Q: The target is the putative ribosome recycling factor of Candidatus Karelsulcia muelleri.

Target sequence: MKELLINGLKSEIKNKILGFKQKLFKIRIGKINESILDDVTIDLYGKKVQIKTISNISILDARTLLITPWEEKNINIIYKALLKNSILYTPYKTGKVLKLKMAQLTEETRKELIKKINFILEIFKINLRKLRKKTIKKLNKINSLEKDCLKKNKIEIQNLINDCINSMKIISNRKKKEILTI

Starting minibinder: SLDNLADQITEIGFKIADLDSGAESERMKKKVLRALRAQMKDEISEEELKDLVKEAEDHLDAVIERRLAAAQQ

Computed backbone of the complex, before any changes:
Amino acid sequence: MKELLINGLKSEIKNKILGFKQKLFKIRIGKINESILDDVTIDLYGKKVQIKTISNISILDARTLLITPWEEKNINIIYKALLKNSILYTPYKTGKVLKLKMAQLTEETRKELIKKINFILEIFKINLRKLRKKTIKKLNKINSLEKDCLKKNKIEIQNLINDCINSMKIISNRKKKEILTI
Amino acid sequence: SLDNLADQITEIGFKIADLDSGAESERMKKKVLRALRAQMKDEISEEELKDLVKEAEDHLDAVIERRLAAAQQ
């Protein structure tokens, strides 16, 4: 019973680390091209549609994409989808078109990306502490455990969570170093 | 949920940076941070709440600063 609980915790920890890595990988830094929009989709009439299939996309300059929706009614839904990726670029509505200005690696851009990573880390720490509390509550409900065994398992749960937090700190510091050196 | 909070803070930062005055921007920023604190105060410890609100404010400030700098170019 307790072994299933600890193994379940280890599995959830692996999933949390993978989710954290994926969240940081979405912080992409590079020169602008139309392919940065390949992952951007919207729900249109119950279907997920890529923005590039419902819009003309052109390069206005080295850091700016121009997005002209085929239908003006779609401009707001496209704008909202672009806001979800606003770290990579800054979307602006300009009449009937959208301008997508890629973040140059200025001091302000680097600072913002580092602050976003710190905030994401705090969110994941909170989620991990909630997971620890939930796991300890389940452990306390196991009536067959003696006091010393219960205490040892609580320490193991705390150590597993602390190790996960430390792993996420290392991952975040690698990403911050990358941002500072580009 | 918490998973989307970083993206939500970024979106709010853009709206705050579009306000006409620094005083109005500061009032709206404080309102957002108070709302976050009120939303989370019963779900997490006070120490965790302080850390979360601090990192949210730092992120929000950085979003506003970058957007204002981009608008001047």

A: Every structure and binding outcome here comes from prediction, not measurement.

Q: Tell me if the binder substitutions F14→Y + L52→N compromise binding.

A: Yes, predicted binding is severely compromised, and no reliable complex emerges. Binder L52 lies against target F119 and I126, while F14 has no stable contact. A polar asparagine on that greasy patch is the likelier culprit, though the substitutions aren't separated. The starting design remains the template, the best design so far.

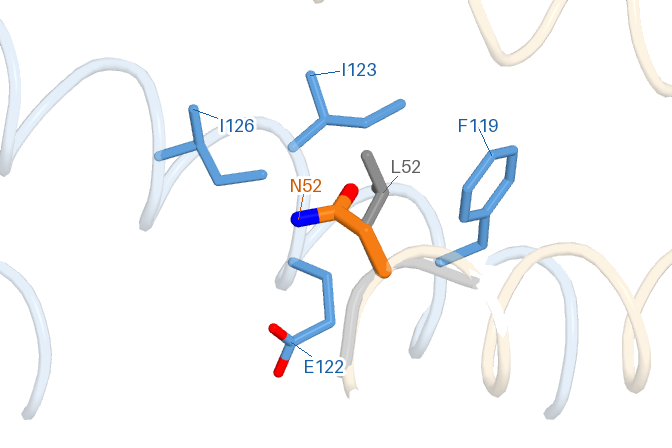
L52→N laid onto the earlier pose, with the old side chain gray, the new one orange, and target F119 and I126 blue. Dashes in these pictures mark polar contacts in a single prediction; some don't hold up in repeat predictions, and the text doesn't count them.

Q: Would you keep the L2→K + L52→F variant or drop it?

A: Drop it; predicted binding suffers. Binder K2 brings a positive charge near target K130, where leucine only grazed the surface. F52 still meets target F119 and I126, so repulsion or extra bulk could be responsible.

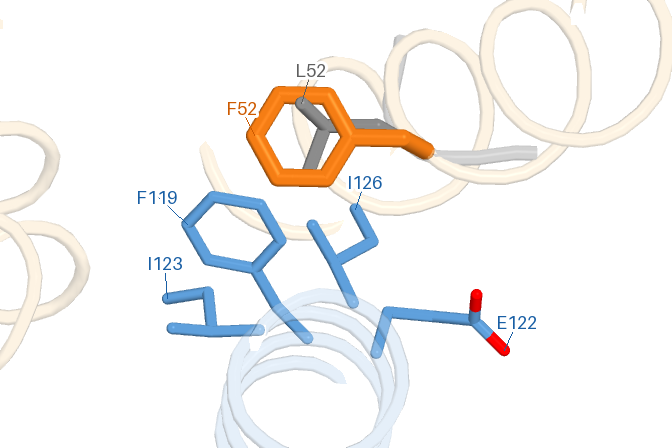
L52→F beside target F119, I123 and I126.

Q: Rate E48→D + D51→E + A70→E: helps, hurts, or neutral?

A: Helps, by prediction, and this becomes the template. Binder D48 keeps the salt bridge to target R129 and adds contact with I126, although it nears the negative E122. E51 now rests against that same glutamate, and E70 brushes target T90. Closer packing may outweigh the charge repulsion.

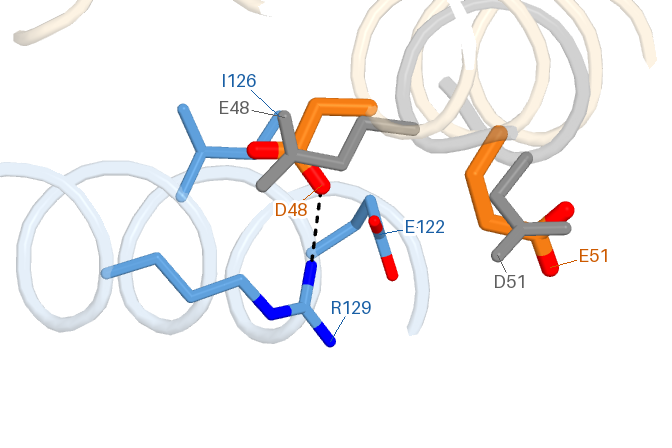
E48→D + D51→E with target E122, I126 and R129.

Q: Is the D7→E + F14→I + E51→L + R67→I variant worth pursuing?

A: Not for binding, which is predicted to be about the same, so the template stays. Binder residue 7 switches its salt bridge from target K116 to K23, and L51 touches target E122 without the like charge. Positions 14 and 67 lose only glancing contacts.

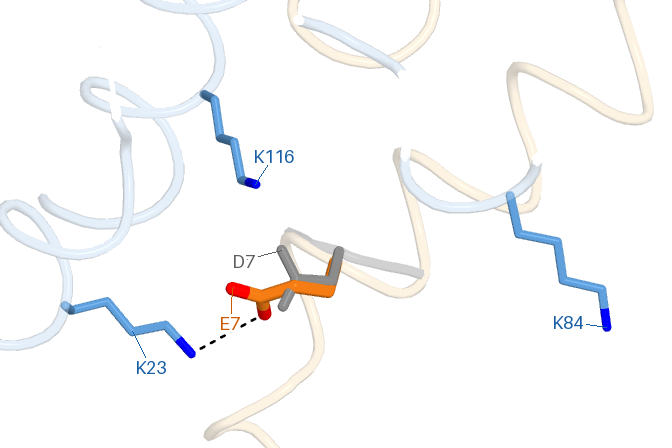
D7→E with target K23 and K116.

Q: True or false: A6→N + E43→W + E55→Q + R66→H makes a weaker binder.

A: True, it is predicted to be much weaker. The binder loses salt bridges from position 43 to target K130, from 66 to target E112, and from the unchanged D7 to target K116. H66 makes hydrogen bonds instead, and Q55 keeps its neighbours, but N6 sets a polar group against target F119 and I120. Any of several changes could contribute.

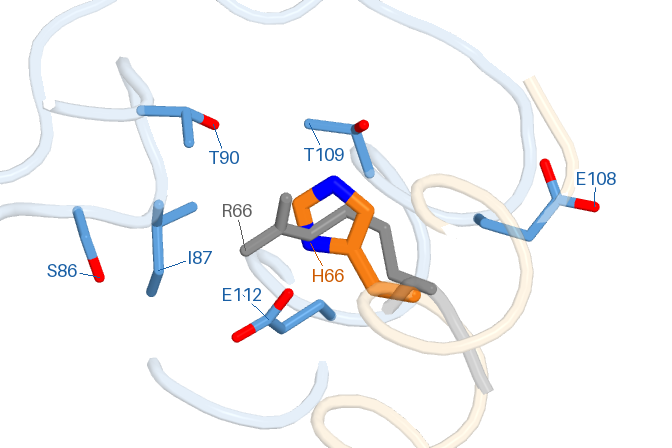
R66→H with target E108, T109 and E112.

Q: D3→Y + F14→S + E55→F + A62→Y: good idea or bad idea for binding?

A: Bad idea; modelled binding drops. The new rings reach further, Y3 to target F124 and N127, F55 to target N118, and Y62 to target K111, while S14 stays peripheral. But binder L52 loses target F119, binder H59 loses target K115, and binder E43 loses its salt bridge. Together, the rings may disturb the existing fit.

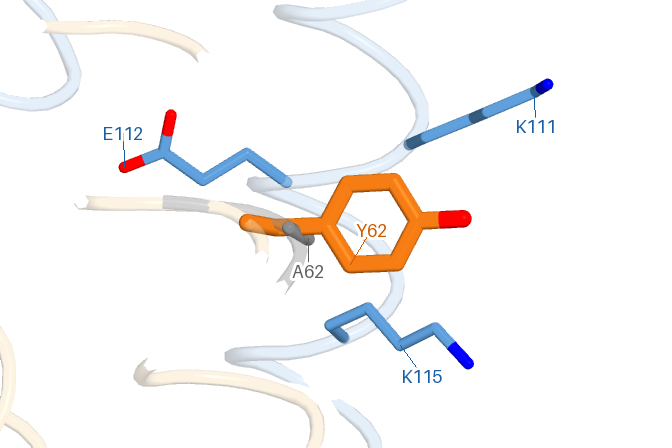
A62→Y with target K111, E112 and K115.

Q: Tell me if L2→A + H59→F + A62→E compromises binding.

A: Yes, computed binding is compromised. Binder F59 adds contact with target F119, and A2 remains marginal. E62 puts an acid against target E112 where a neutral alanine sat, and binder D7 loses its bridge to target K116. Those electrostatic costs may explain the decline.

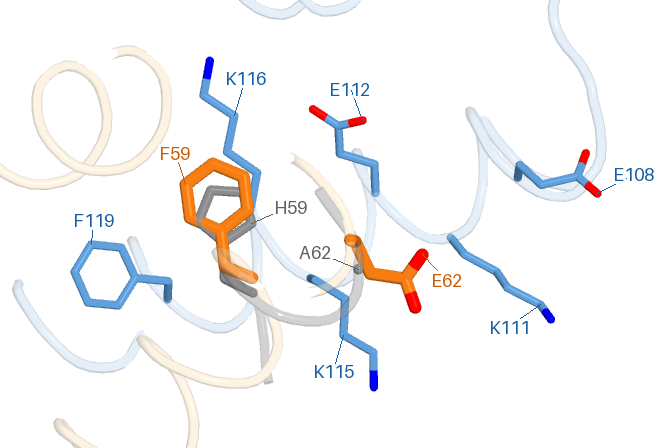
H59→F + A62→E with target E112, K115, K116 and F119.

Q: Would you keep E51→K + A69→H or drop it?

A: Either way; predicted binding hardly shifts, and the template stands. Binder 51 still touches target E122, and binder 69 target E108. Reversing the charge beside E122 looks attractive, but brings no evident gain in this pairing.

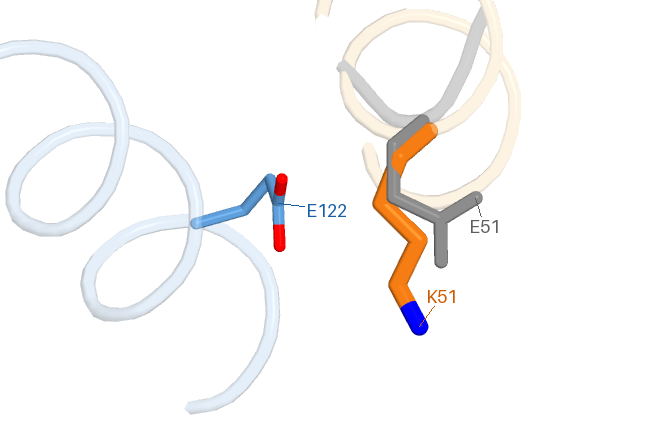
E51→K beside target E122.

Q: Rate E55→F + R66→S: helps, hurts, or neutral?

A: It helps predicted binding and gives the next template. Binder F55 replaces an acid beside target F119 and E122 with a ring that also reaches N118, plausibly a better match. S66 trades a salt bridge to target E112 for a hydrogen bond, and binder E43 loses its bridge to target K130. Neither substitution can be credited alone.

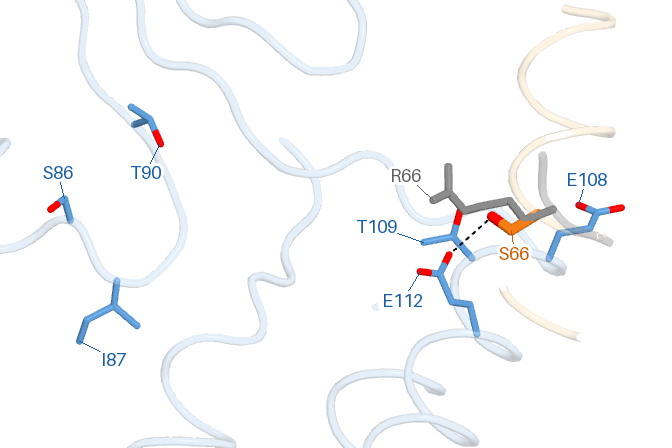
R66→S with target E108, T109 and E112.

Q: Is D3→F + A6→L + A56→P worth pursuing?

A: No, it is expected to bind far worse, and it finds no convincing placement. In the template, binder A6 and A56 nestle against target F119, and D3 makes a backbone hydrogen bond with target K23. Proline may disrupt the binder's third helix, and leucine may crowd the interface.

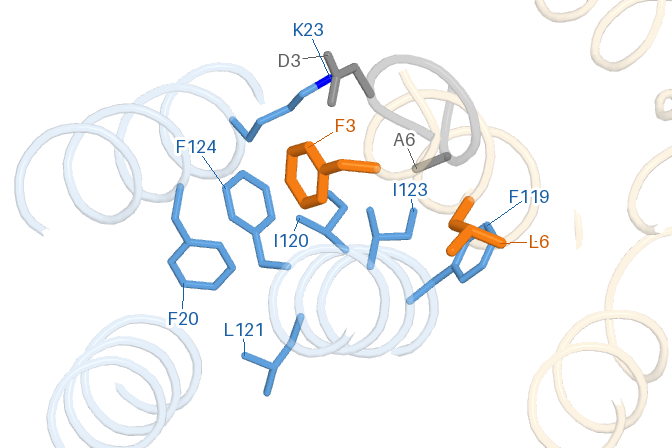
A6→L + D3→F laid onto the earlier pose, with target K23, F119, I120 and F124.

Q: True or false: A6→P + F14→R + E51→N + H59→F weakens binding.

A: False, predicted binding strengthens, and this is the new template. Binder P6 keeps target F119 and I120 and adds I123; proline is often tolerated near the start of a helix, as it sits here. F59 covers target K115, K116 and F119 like histidine, but with a more hydrophobic ring. N51 stays against target E122, and R14 skims target E112. Better nonpolar packing is a plausible cause.

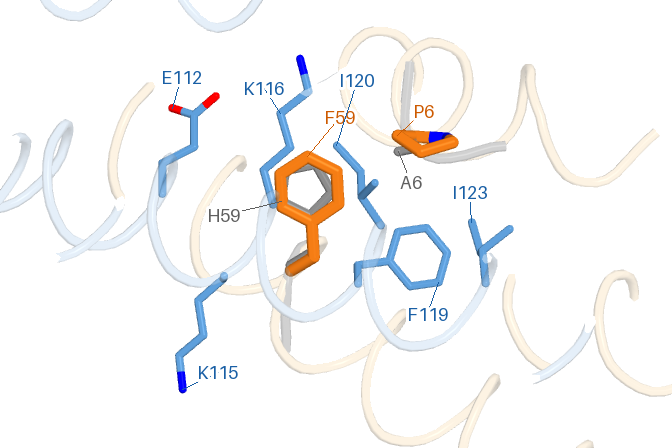
H59→F + A6→P with target K115, K116, F119, I120 and I123.

Q: P6→W + T10→E + D48→Y: good idea or bad?

A: Bad idea; computed affinity falls sharply. Binder E10 gains a salt bridge to target K116, but Y48 gives up the one to target R129. W6 loses target I123, and its bulk may push the helices apart: binder F59 leaves target F119, and binder D3 loses its backbone hydrogen bond.

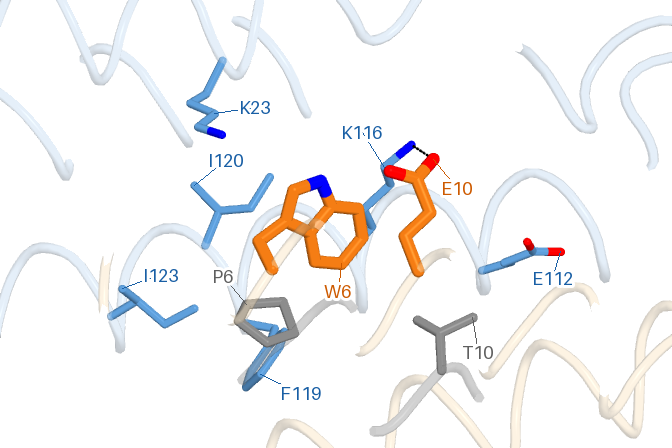
P6→W + T10→E with target K116, F119, I120 and I123.

Q: Tell me if R14→K + I44→G + L52→W + A69→K compromises binding.

A: Yes, the prediction is weaker binding. Glycine removes the contact between binder loop residue 44 and target I126. W52 retains target F119 and I126, but may be too large, as phenylalanine may have been. K14 has no lasting contact, and K69 stays on target E108.

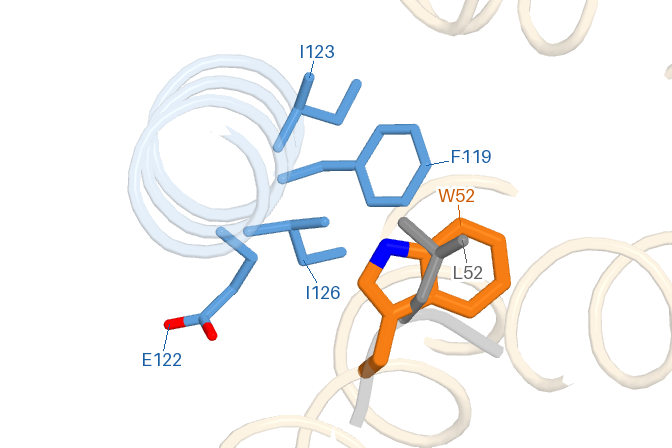
L52→W with target F119, I123 and I126.

Q: Would you keep P6→S + A56→S + F59→M or drop it?

A: Drop it; modelled binding suffers. All three binder positions still touch target F119, but S6 no longer reaches target I120 or I123. Both serines bring hydroxyls to a hydrophobic surface, which probably suits them poorly.

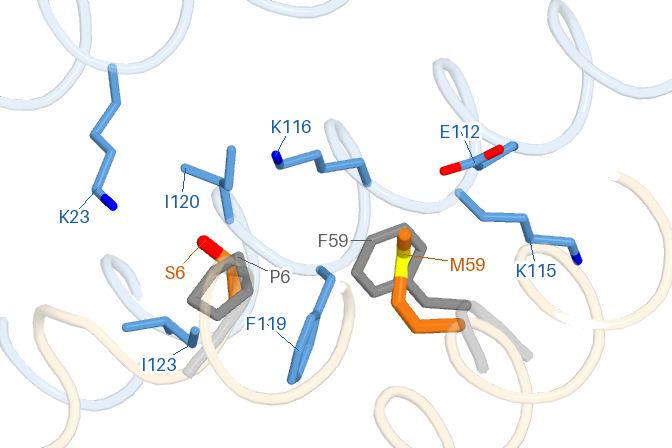
F59→M + P6→S with target K116, F119, I120 and I123.

Q: Rate D3→S + F55→V: helps, hurts, or neutral?

A: Neutral in the prediction, so the template is unchanged. Binder S3 preserves the backbone hydrogen bond with target K23. V55 loses target N118 but keeps F119 and E122, suggesting that a smaller hydrophobic side chain suffices.

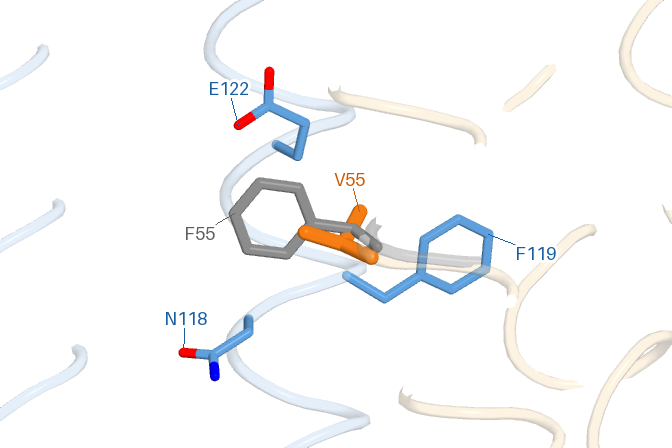
F55→V with target N118, F119 and E122.

Q: Is R14→Q + E43→Y + A56→Q worth pursuing?

A: No, predicted binding is far worse, with no dependable bound structure. Binder R14 and E43 only graze the target in the template, whereas A56 sits directly against target F119. Glutamine may not fit there, though this round doesn't isolate it.

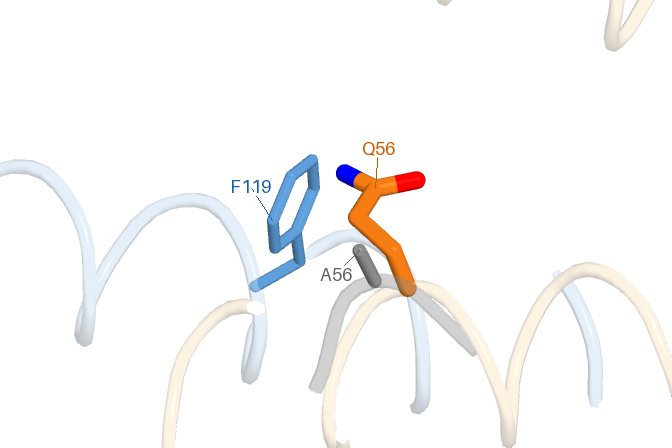
A56→Q laid onto the earlier pose, beside target F119.

Q: True or false: R14→K + D48→E makes a weaker binder.

A: False; its computed binding barely shifts, and the template holds. Binder E48 loses contact with target I126 but avoids the like charge of E122 and keeps the R129 salt bridge. K14 sheds only a faint contact with target E112.

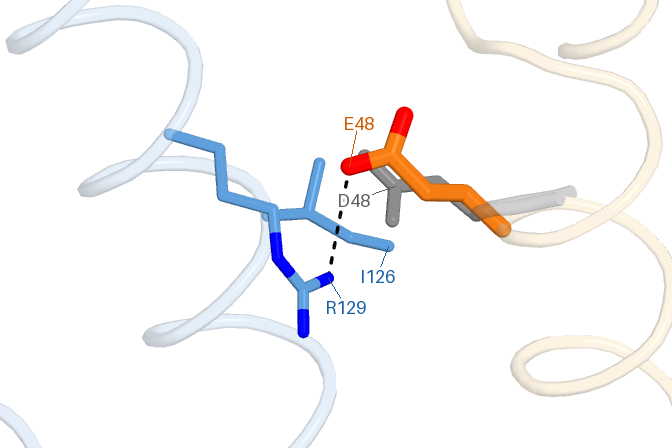
D48→E with target I126 and R129.

Q: Which design comes out best overall?

A: The template from round eleven, with a confidently modelled interface and far better predicted binding than the start. It carries A6→P + F14→R + E48→D + D51→N + E55→F + H59→F + R66→S + A70→E.

Final sequence: SLDNLPDQITEIGRKIADLDSGAESERMKKKVLRALRAQMKDEISEEDLKNLVKFAEDFLDAVIESRLAEAQQ

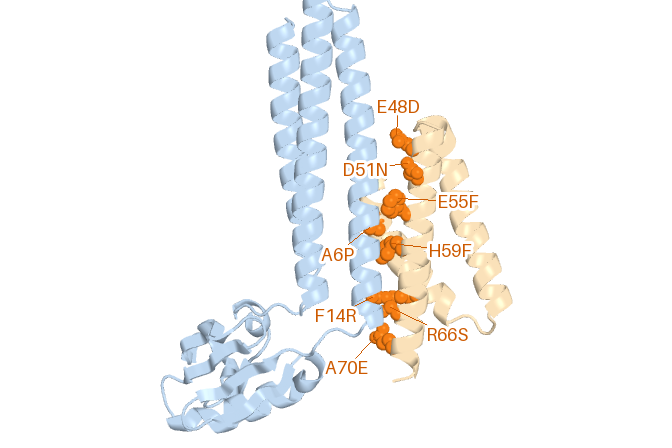
The final complex, with the target pale blue, the binder pale orange, and side chains that differ from the start as orange spheres.

Q: What does this target want from a binder?

A: The predictions favor a close hydrophobic fit around target F119, extending to I120, I123 and I126. The binder supplies it through L5, P6 and I9 on its first helix, I44 in a loop, and L52, F55, A56 and F59 on its third. The favored designs have compact nonpolar residues at 6 and 56, leucine at 52, phenylalanine or valine at 55, and an aromatic ring at 59.

Around that core, they keep an acid at binder 48 for target R129, with binder D7 and E65 pairing with target K116 and K111 in the final design. Binder positions 14 and 51 appear tolerant.

Because substitutions always come in groups, individual preferences are inferences. Still, the predictions argue against polar or bulky residues at binder 6 and 52, replacing the alanine at 56, and stripping the side chain from 44.